Designing an antibody Fv against an AlpA family transcriptional regulator

The target is an AlpA family transcriptional regulator from Pseudovibrio denitrificans: MARMNDSDKVGTILLTLTELSEMMKLSFSRLWKLRKDCDKNGFPKPIRIHDGARGLRWRLDEVEIWMESRRTTSGI

The starting Fv, with heavy (H:) and light (L:) chains each numbered sequentially: VH: EVQLVESGGGLVQPGGSLRLSCAASGYNFLMYAINWVRQAPGKGLEWMGWIHSFLGLPIYADSVKGRFTFSLDTSKSTAYLQMNSLRAEDTAVYYCARSLPSLRIDYWGQGTLVTVSS VL: DIQMTQSPSSLSASVGDRVTITCKASQNINNYLAWYQQKPGKAPKALIYSASKLESGVPYRFSGSGSGTDFTLTISSLQPEDFATYYCQQRYLSPSTFGQGTKVEIK

The predicted pose of the binder on its target:
């Protein structure tokens, strides 16, 4: 079970890379490419809460805003 | 095609219990929260709370805390609303609706009527 | 909790009129505000999110503005299909809250 933040604000929910991968149904390699190319694709930059790659966290509200900005208008 | 389908509404006596279901399809269920929103006859919309399909741990509005419980079966892409100790003032159309938590509800079910009456 | 107050509670307007509905938050909600339209017997539908972003498929005559505590939904030229009840909703803090609604009726 993914942990739930007790905060009143949605923006205080932080996700690990594993949680992002599971929630978004994207592979680690896909997520790393999004992060690498974030200047082009706008994917949110992580925050680091401790040393090393396992210390990286992403704000849920920033991921949501990014996801919405990528919504297609295709009518196919 | 994104779809949300509520079921389980009906007539129930005061003090009774009822479980509503919300079957979701056509999207990544884990990315979104399921909101429960109700509307009493002739009244406005009341947000009852939500449960995030991946993160879990439901959030309830004060009006329903302790009597109502949200739950999920993610293998079926289905959310549940368990209502206990029902009262006449709980009579309403109940909607399930998906949202990215910080943005807006973008898809609504058609609603299911719950009538609490002797 | 954050209270959302809409003004007016109801209004009468003619086709072609410019209609303005306001929504005031009891505290700062940044731009975490959505607008919904509801016709009788139907589920609501989203019009605007993040205060000013138009939902896909919503006509351009609808626009949203504001930030902080004061927000506005504008219909630039009212059409027959726009007679409905409109709700704002804040999504900044739990519990999320709706305004009480604004009914737009034919004059």

All structures and binding outcomes here are computed predictions, and none has been checked by experiment.

Problem: H:W50L replaces a CDR-H2 tryptophan that has no steady target contact. Is this variant predicted to hold the target more tightly?

Solution: Seemingly not; its predicted grip loosens greatly, and the starting design remains the current lead. No reliable binding mode emerges. Direct contacts do not explain this, though the large ring may support neighbouring loops.

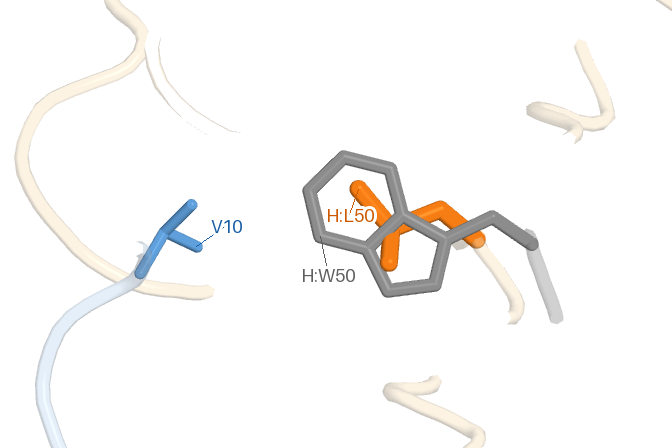
H:W50L is shown with target V10, with the old side chain gray, the new one orange and the target blue. Only one of the repeated predictions is pictured each time, with dashes for its possible hydrogen bonds; the discussion ignores those that don't recur across predictions.

Problem: In CDR-H3, H:L100 rests against target E64. Report the expected binding outcome of H:L100F relative to the current lead.

Solution: Likely much impaired, so leucine stays. The variant cannot be placed confidently on the target. A rigid phenyl ring may fit poorly in this version of the loop.

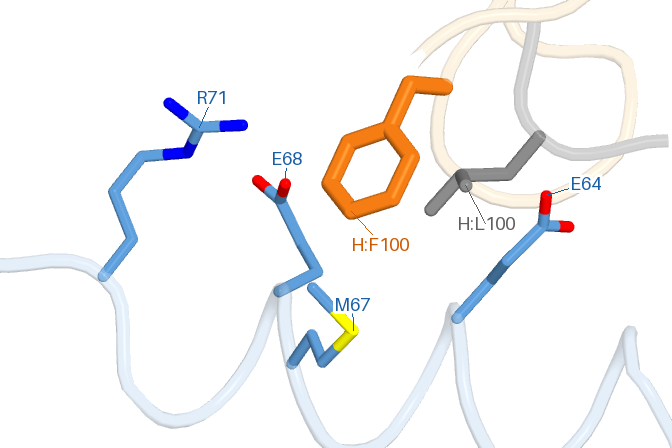
H:L100F is shown with target E64, M67, E68 and R71.

Problem: In CDR-H1, H:M31 touches target M23. Assume H:M31L is introduced. Is binding predicted to drop?

Solution: No, it is predicted to stay about level, and the substitution is not kept. Leucine reaches target M23, M24 and M67, while H:L30 loses M23, so the hydrophobic gains and losses may cancel.

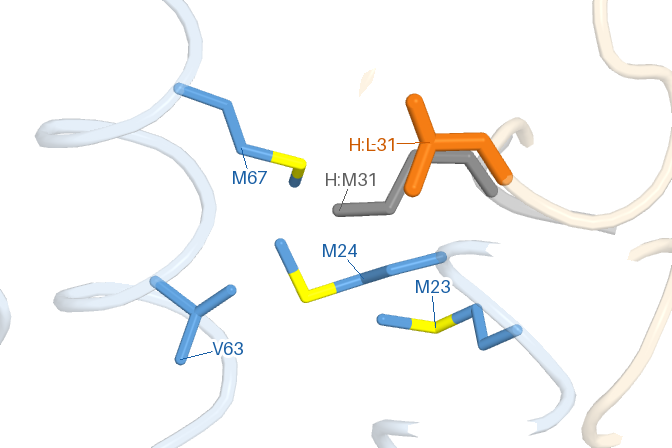
H:M31L is shown with target M23, M24, V63 and M67.

Problem: H:L100K puts lysine in place of the leucine lying against target E64. Does the modelled grip tighten?

Solution: Seemingly not; it loosens sharply, and the current lead stands. No dependable complex is predicted. Although lysine could pair with glutamate, the cost of partly burying its charge may outweigh that attraction.

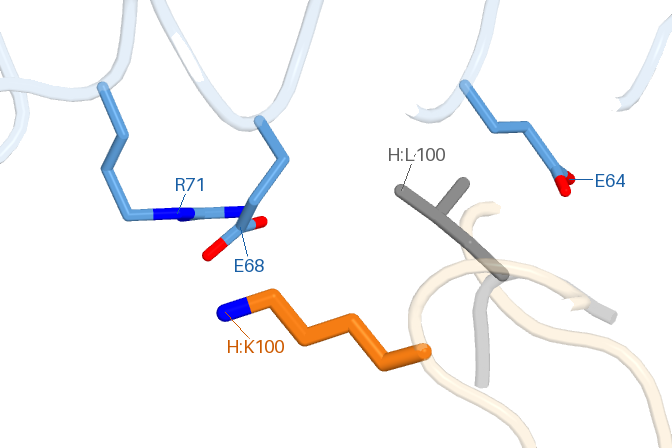
H:L100K is shown with target E64, E68 and R71.

Problem: H:N28 hydrogen-bonds to the target's M23 backbone and touches K25, while H:F54 covers target E19, E22 and M23. Report the expected outcome of H:N28G with H:F54I.

Solution: Binding is likely far weaker, so neither is kept. The model finds no convincing pose. Glycine removes a hydrogen-bonding side chain and isoleucine removes a broad ring; either loss could be responsible.

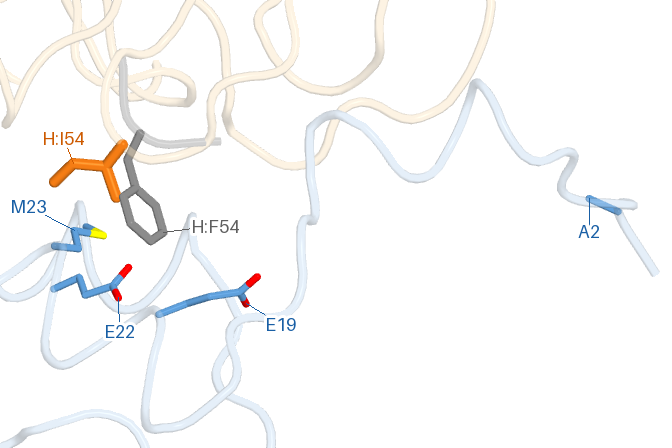
H:F54I is shown with target A2, E19, E22 and M23.

Problem: In CDR-L3, L:L93 lies against target D8 and K9. With L:L93Y, is binding predicted to drop?

Solution: No, it is predicted to rise, and this variant becomes the current lead. Tyrosine touches the same residues. Its broad ring and polar hydroxyl may suit this charged patch better than leucine does.

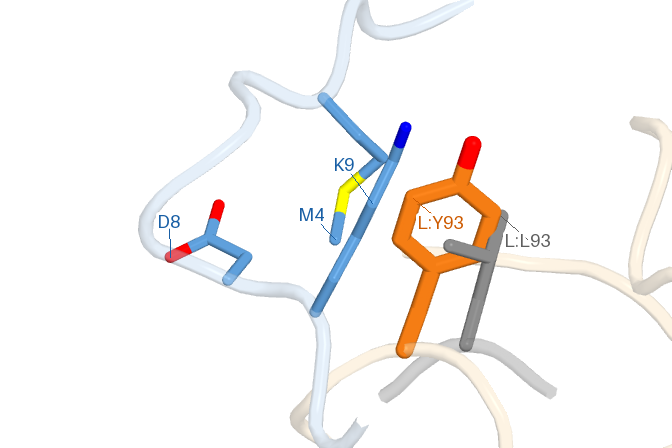
L:L93Y is shown with target M4, D8 and K9.

Problem: H:L100 and H:P101 both contact target E64. Is a variant with H:L100Y and H:P101V expected to hold on more tightly?

Solution: Seemingly yes, and both substitutions are carried forward. H:Y100 stays against target E64, while H:V101 meets target V10 and L60 and hydrogen-bonds to E64 through its backbone. H:L103 gains target I65 and L:Y32 gains V10, although H:M31, H:W50 and H:H52 lose contacts. Valine supplies the backbone NH that proline lacks and may let the loop accommodate a ring beside it, but this variant cannot separate the two contributions.

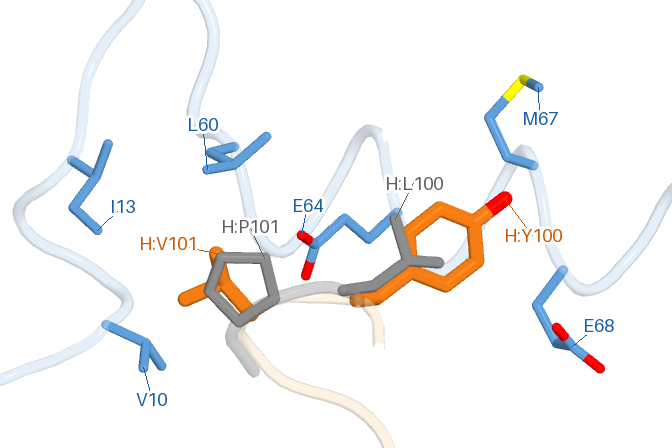
H:L100Y and H:P101V are shown with target V10, L60, E64 and M67.

Problem: H:R104 forms a salt bridge with target E68 but sits near the target's positive R71. Report the expected binding outcome of H:R104Y.

Solution: Likely impaired, so arginine stays. Tyrosine lies against target E68 and hydrogen-bonds to E68 and R71. H:Y100 gains contact with E68 as H:L103 loses it. Neutral hydrogen bonds apparently fail to replace the charge pair.

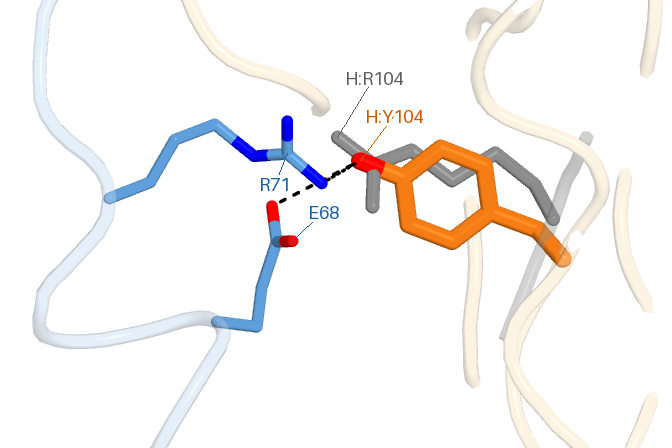
H:R104Y is shown with target E68 and R71.

Problem: H:L30 touches target M23, while H:V101 contacts target V10 and L60 and bonds to E64. Assume H:L30I and H:V101A are introduced. Is binding predicted to drop?

Solution: Yes, a steep drop is predicted, and both are discarded. Isoleucine only grazes target E22 and M23. Alanine keeps L60 and the backbone bond but loses V10, as does L:Y32. Looser hydrophobic packing at either site could account for the result.

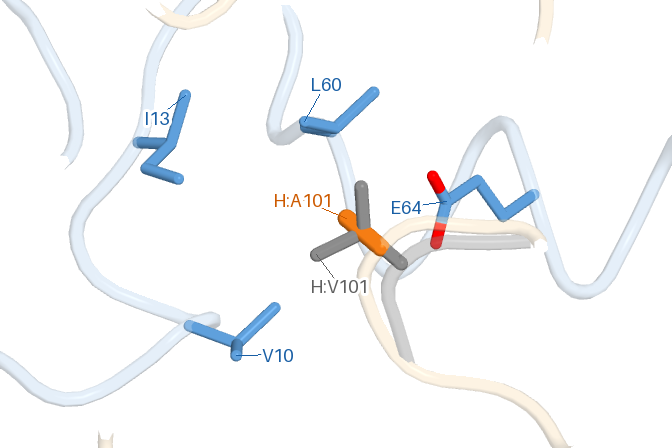
H:V101A is shown with target V10, I13, L60 and E64.

Problem: H:I34M alters a CDR-H1 residue with no lasting target contact. Does the predicted hold strengthen?

Solution: Seemingly not; it stays similar, and the current lead is unchanged. Methionine makes no steady contact either, suggesting a tolerated hydrophobic swap away from the interface.

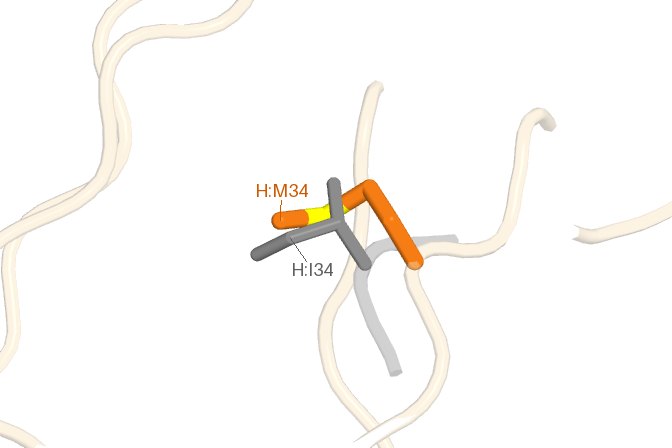
H:I34M is shown with no target residue close enough to draw.

Problem: H:S102 touches target V10 and D61 and hydrogen-bonds to E64 through backbone and side chain. L:Y92 rests on target K9 and pairs backbones with V10. Report the expected outcome of H:S102E with L:Y92R.

Solution: Binding is likely severely impaired, and neither is retained. No trustworthy pose results. Glutamate may be repelled by target D61 and E64, and arginine by K9, but their separate effects are unknown.

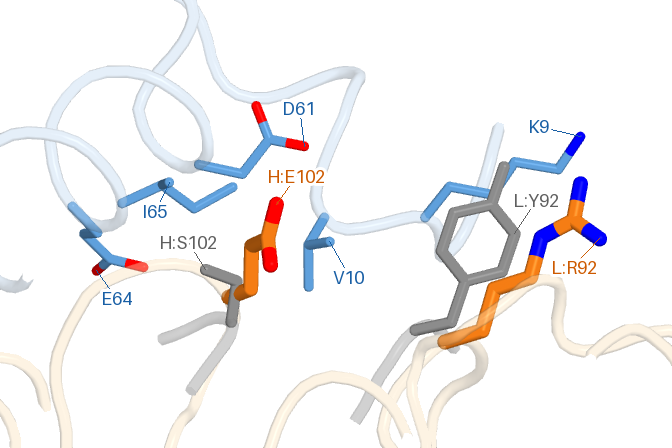
H:S102E and L:Y92R are laid onto the earlier design's pose, beside target K9, V10, D61 and E64.

Problem: In CDR-H3, H:R98 sits close to the like-charged target R71. If H:R98D is introduced, is binding predicted to drop?

Solution: No, it is predicted to rise, making this the current lead. Aspartate has no steady target contact, so relief of repulsion is a plausible cause. Elsewhere, H:H52 regains target M23 and H:L55 gains L15 and M23, while H:D106 loses its salt bridge to R71 and H:L103 loses I65.

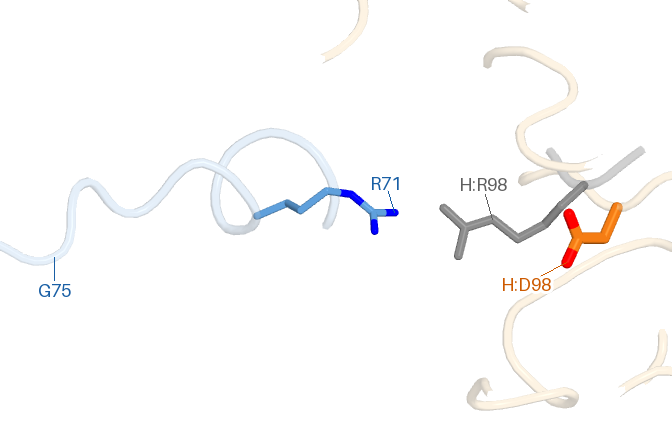
H:R98D is shown with target R71 and G75.

Problem: H:L55 nestles against target L15, E19 and M23, and framework residue L:Y49 touches and hydrogen-bonds to target E68. Do H:L55W and L:Y49K together tighten the modelled grip?

Solution: Seemingly not; it loosens drastically, and both are dropped. The binding mode becomes uncertain. Tryptophan may be too bulky, or lysine may be a poor replacement for tyrosine's ring despite its complementary charge.

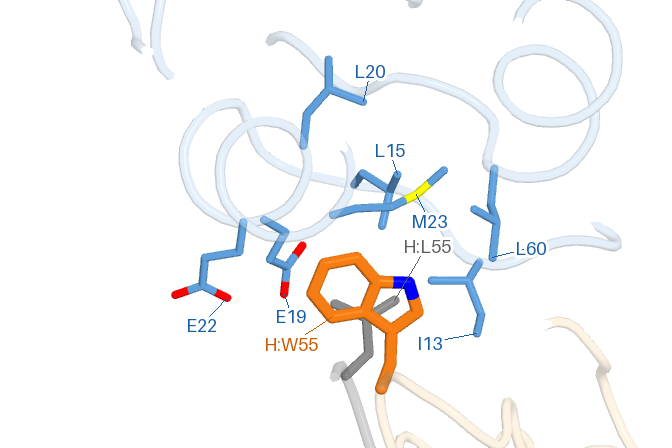
H:L55W is shown with target I13, L15, E19 and M23.

Problem: In CDR-H2, H:P58 makes no persistent target contact. Report the expected binding outcome of H:P58T.

Solution: Likely comparable to the current lead, which stays. Threonine also lacks steady contact. H:M31 and H:H52 lose their packing around target M23, apparently at little cost.

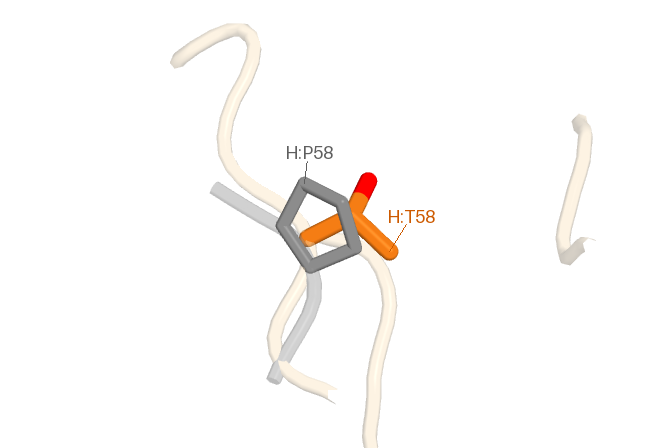
H:P58T is shown with no target residue within drawing range.

Problem: H:Y100 now lies against target E64 and M67. Assume H:Y100L restores the original leucine. Is binding predicted to drop?

Solution: Yes, it is predicted to fall a long way, so tyrosine stays. Leucine keeps target E64 but not M67, the pose shifts, and H:H52 and H:L55 lose packing around target M23. Tyrosine thus seems to steady the present arrangement. Phenylalanine's earlier failure may reflect its missing hydroxyl or the proline then beside it.

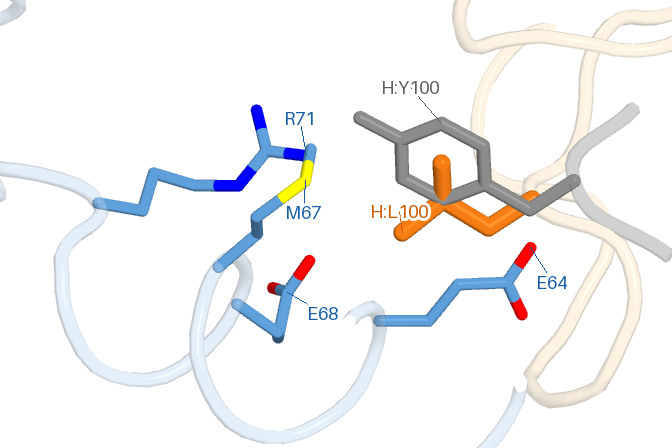
H:Y100L is shown with target E64, M67, E68 and R71.

Problem: H:R104 still pairs with target E68 near R71. With H:D98 now present, is the H:R104Y variant predicted to hold on more tightly?

Solution: Seemingly not; its predicted grip loosens greatly, and arginine remains. Tyrosine touches and hydrogen-bonds to target E68, and H:D106 recovers its bridge to R71. However, acidic L:E55 now lies near E68, and H:L55 loses target M23. Removing the positive partner of E68 again seems costly.

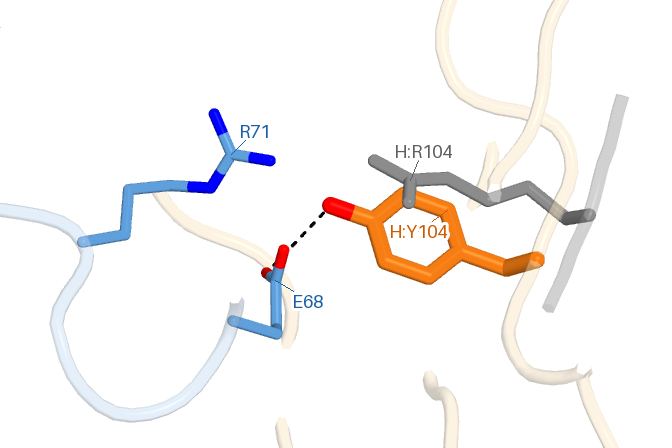
H:R104Y is shown beside target E68 and R71.

The best design carries L:L93Y, H:L100Y, H:P101V and H:R98D. It is predicted to bind far better than the start, with moderate confidence in the modelled interface.

Its sequence is: VH: EVQLVESGGGLVQPGGSLRLSCAASGYNFLMYAINWVRQAPGKGLEWMGWIHSFLGLPIYADSVKGRFTFSLDTSKSTAYLQMNSLRAEDTAVYYCADSYVSLRIDYWGQGTLVTVSS VL: DIQMTQSPSSLSASVGDRVTITCKASQNINNYLAWYQQKPGKAPKALIYSASKLESGVPYRFSGSGSGTDFTLTISSLQPEDFATYYCQQRYYSPSTFGQGTKVEIK

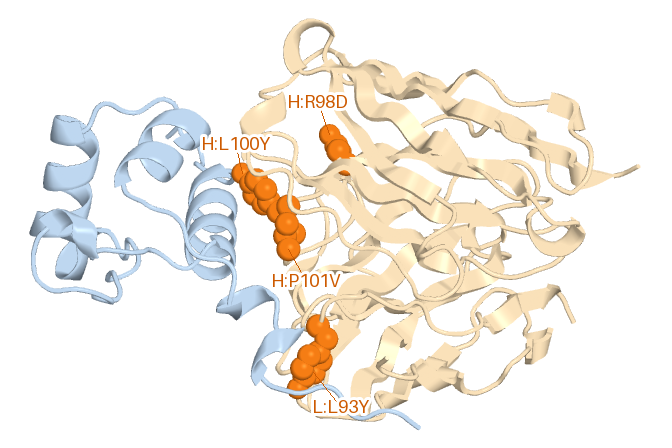
The whole final complex shows the target in pale blue, the binder in pale orange and the side chains changed from the start as orange spheres.

Against this target, the predictions favor a CDR-H3 fitted to the acidic helix bearing D61, E64 and E68. That means tyrosine at H:100, valine at H:101 for hydrophobic packing and a backbone NH, a small hydrogen-bonding serine at H:102, and a positive arginine at H:104. Charge preference is local, since aspartate is favored over arginine at H:98, near target R71.

Around this loop, the favored design sets L:Y92 and L:Y93 against target D8 to V10, L:Y32 against D61 and L:Y49 against E68. Hydrophobic H:F54 and H:L55 and polar H:N28 surround target M23, although they were changed only in paired substitutions.

The predictions argue against leucine at H:50, lysine or phenylalanine at H:100 in the starting loop, a return to leucine there in the final loop, and losing the salt bridge to target E68. Paired substitutions suggest, less firmly, avoiding a smaller residue at H:101, extra bulk at H:55, and charges at H:102 or L:92 that match their target neighbours.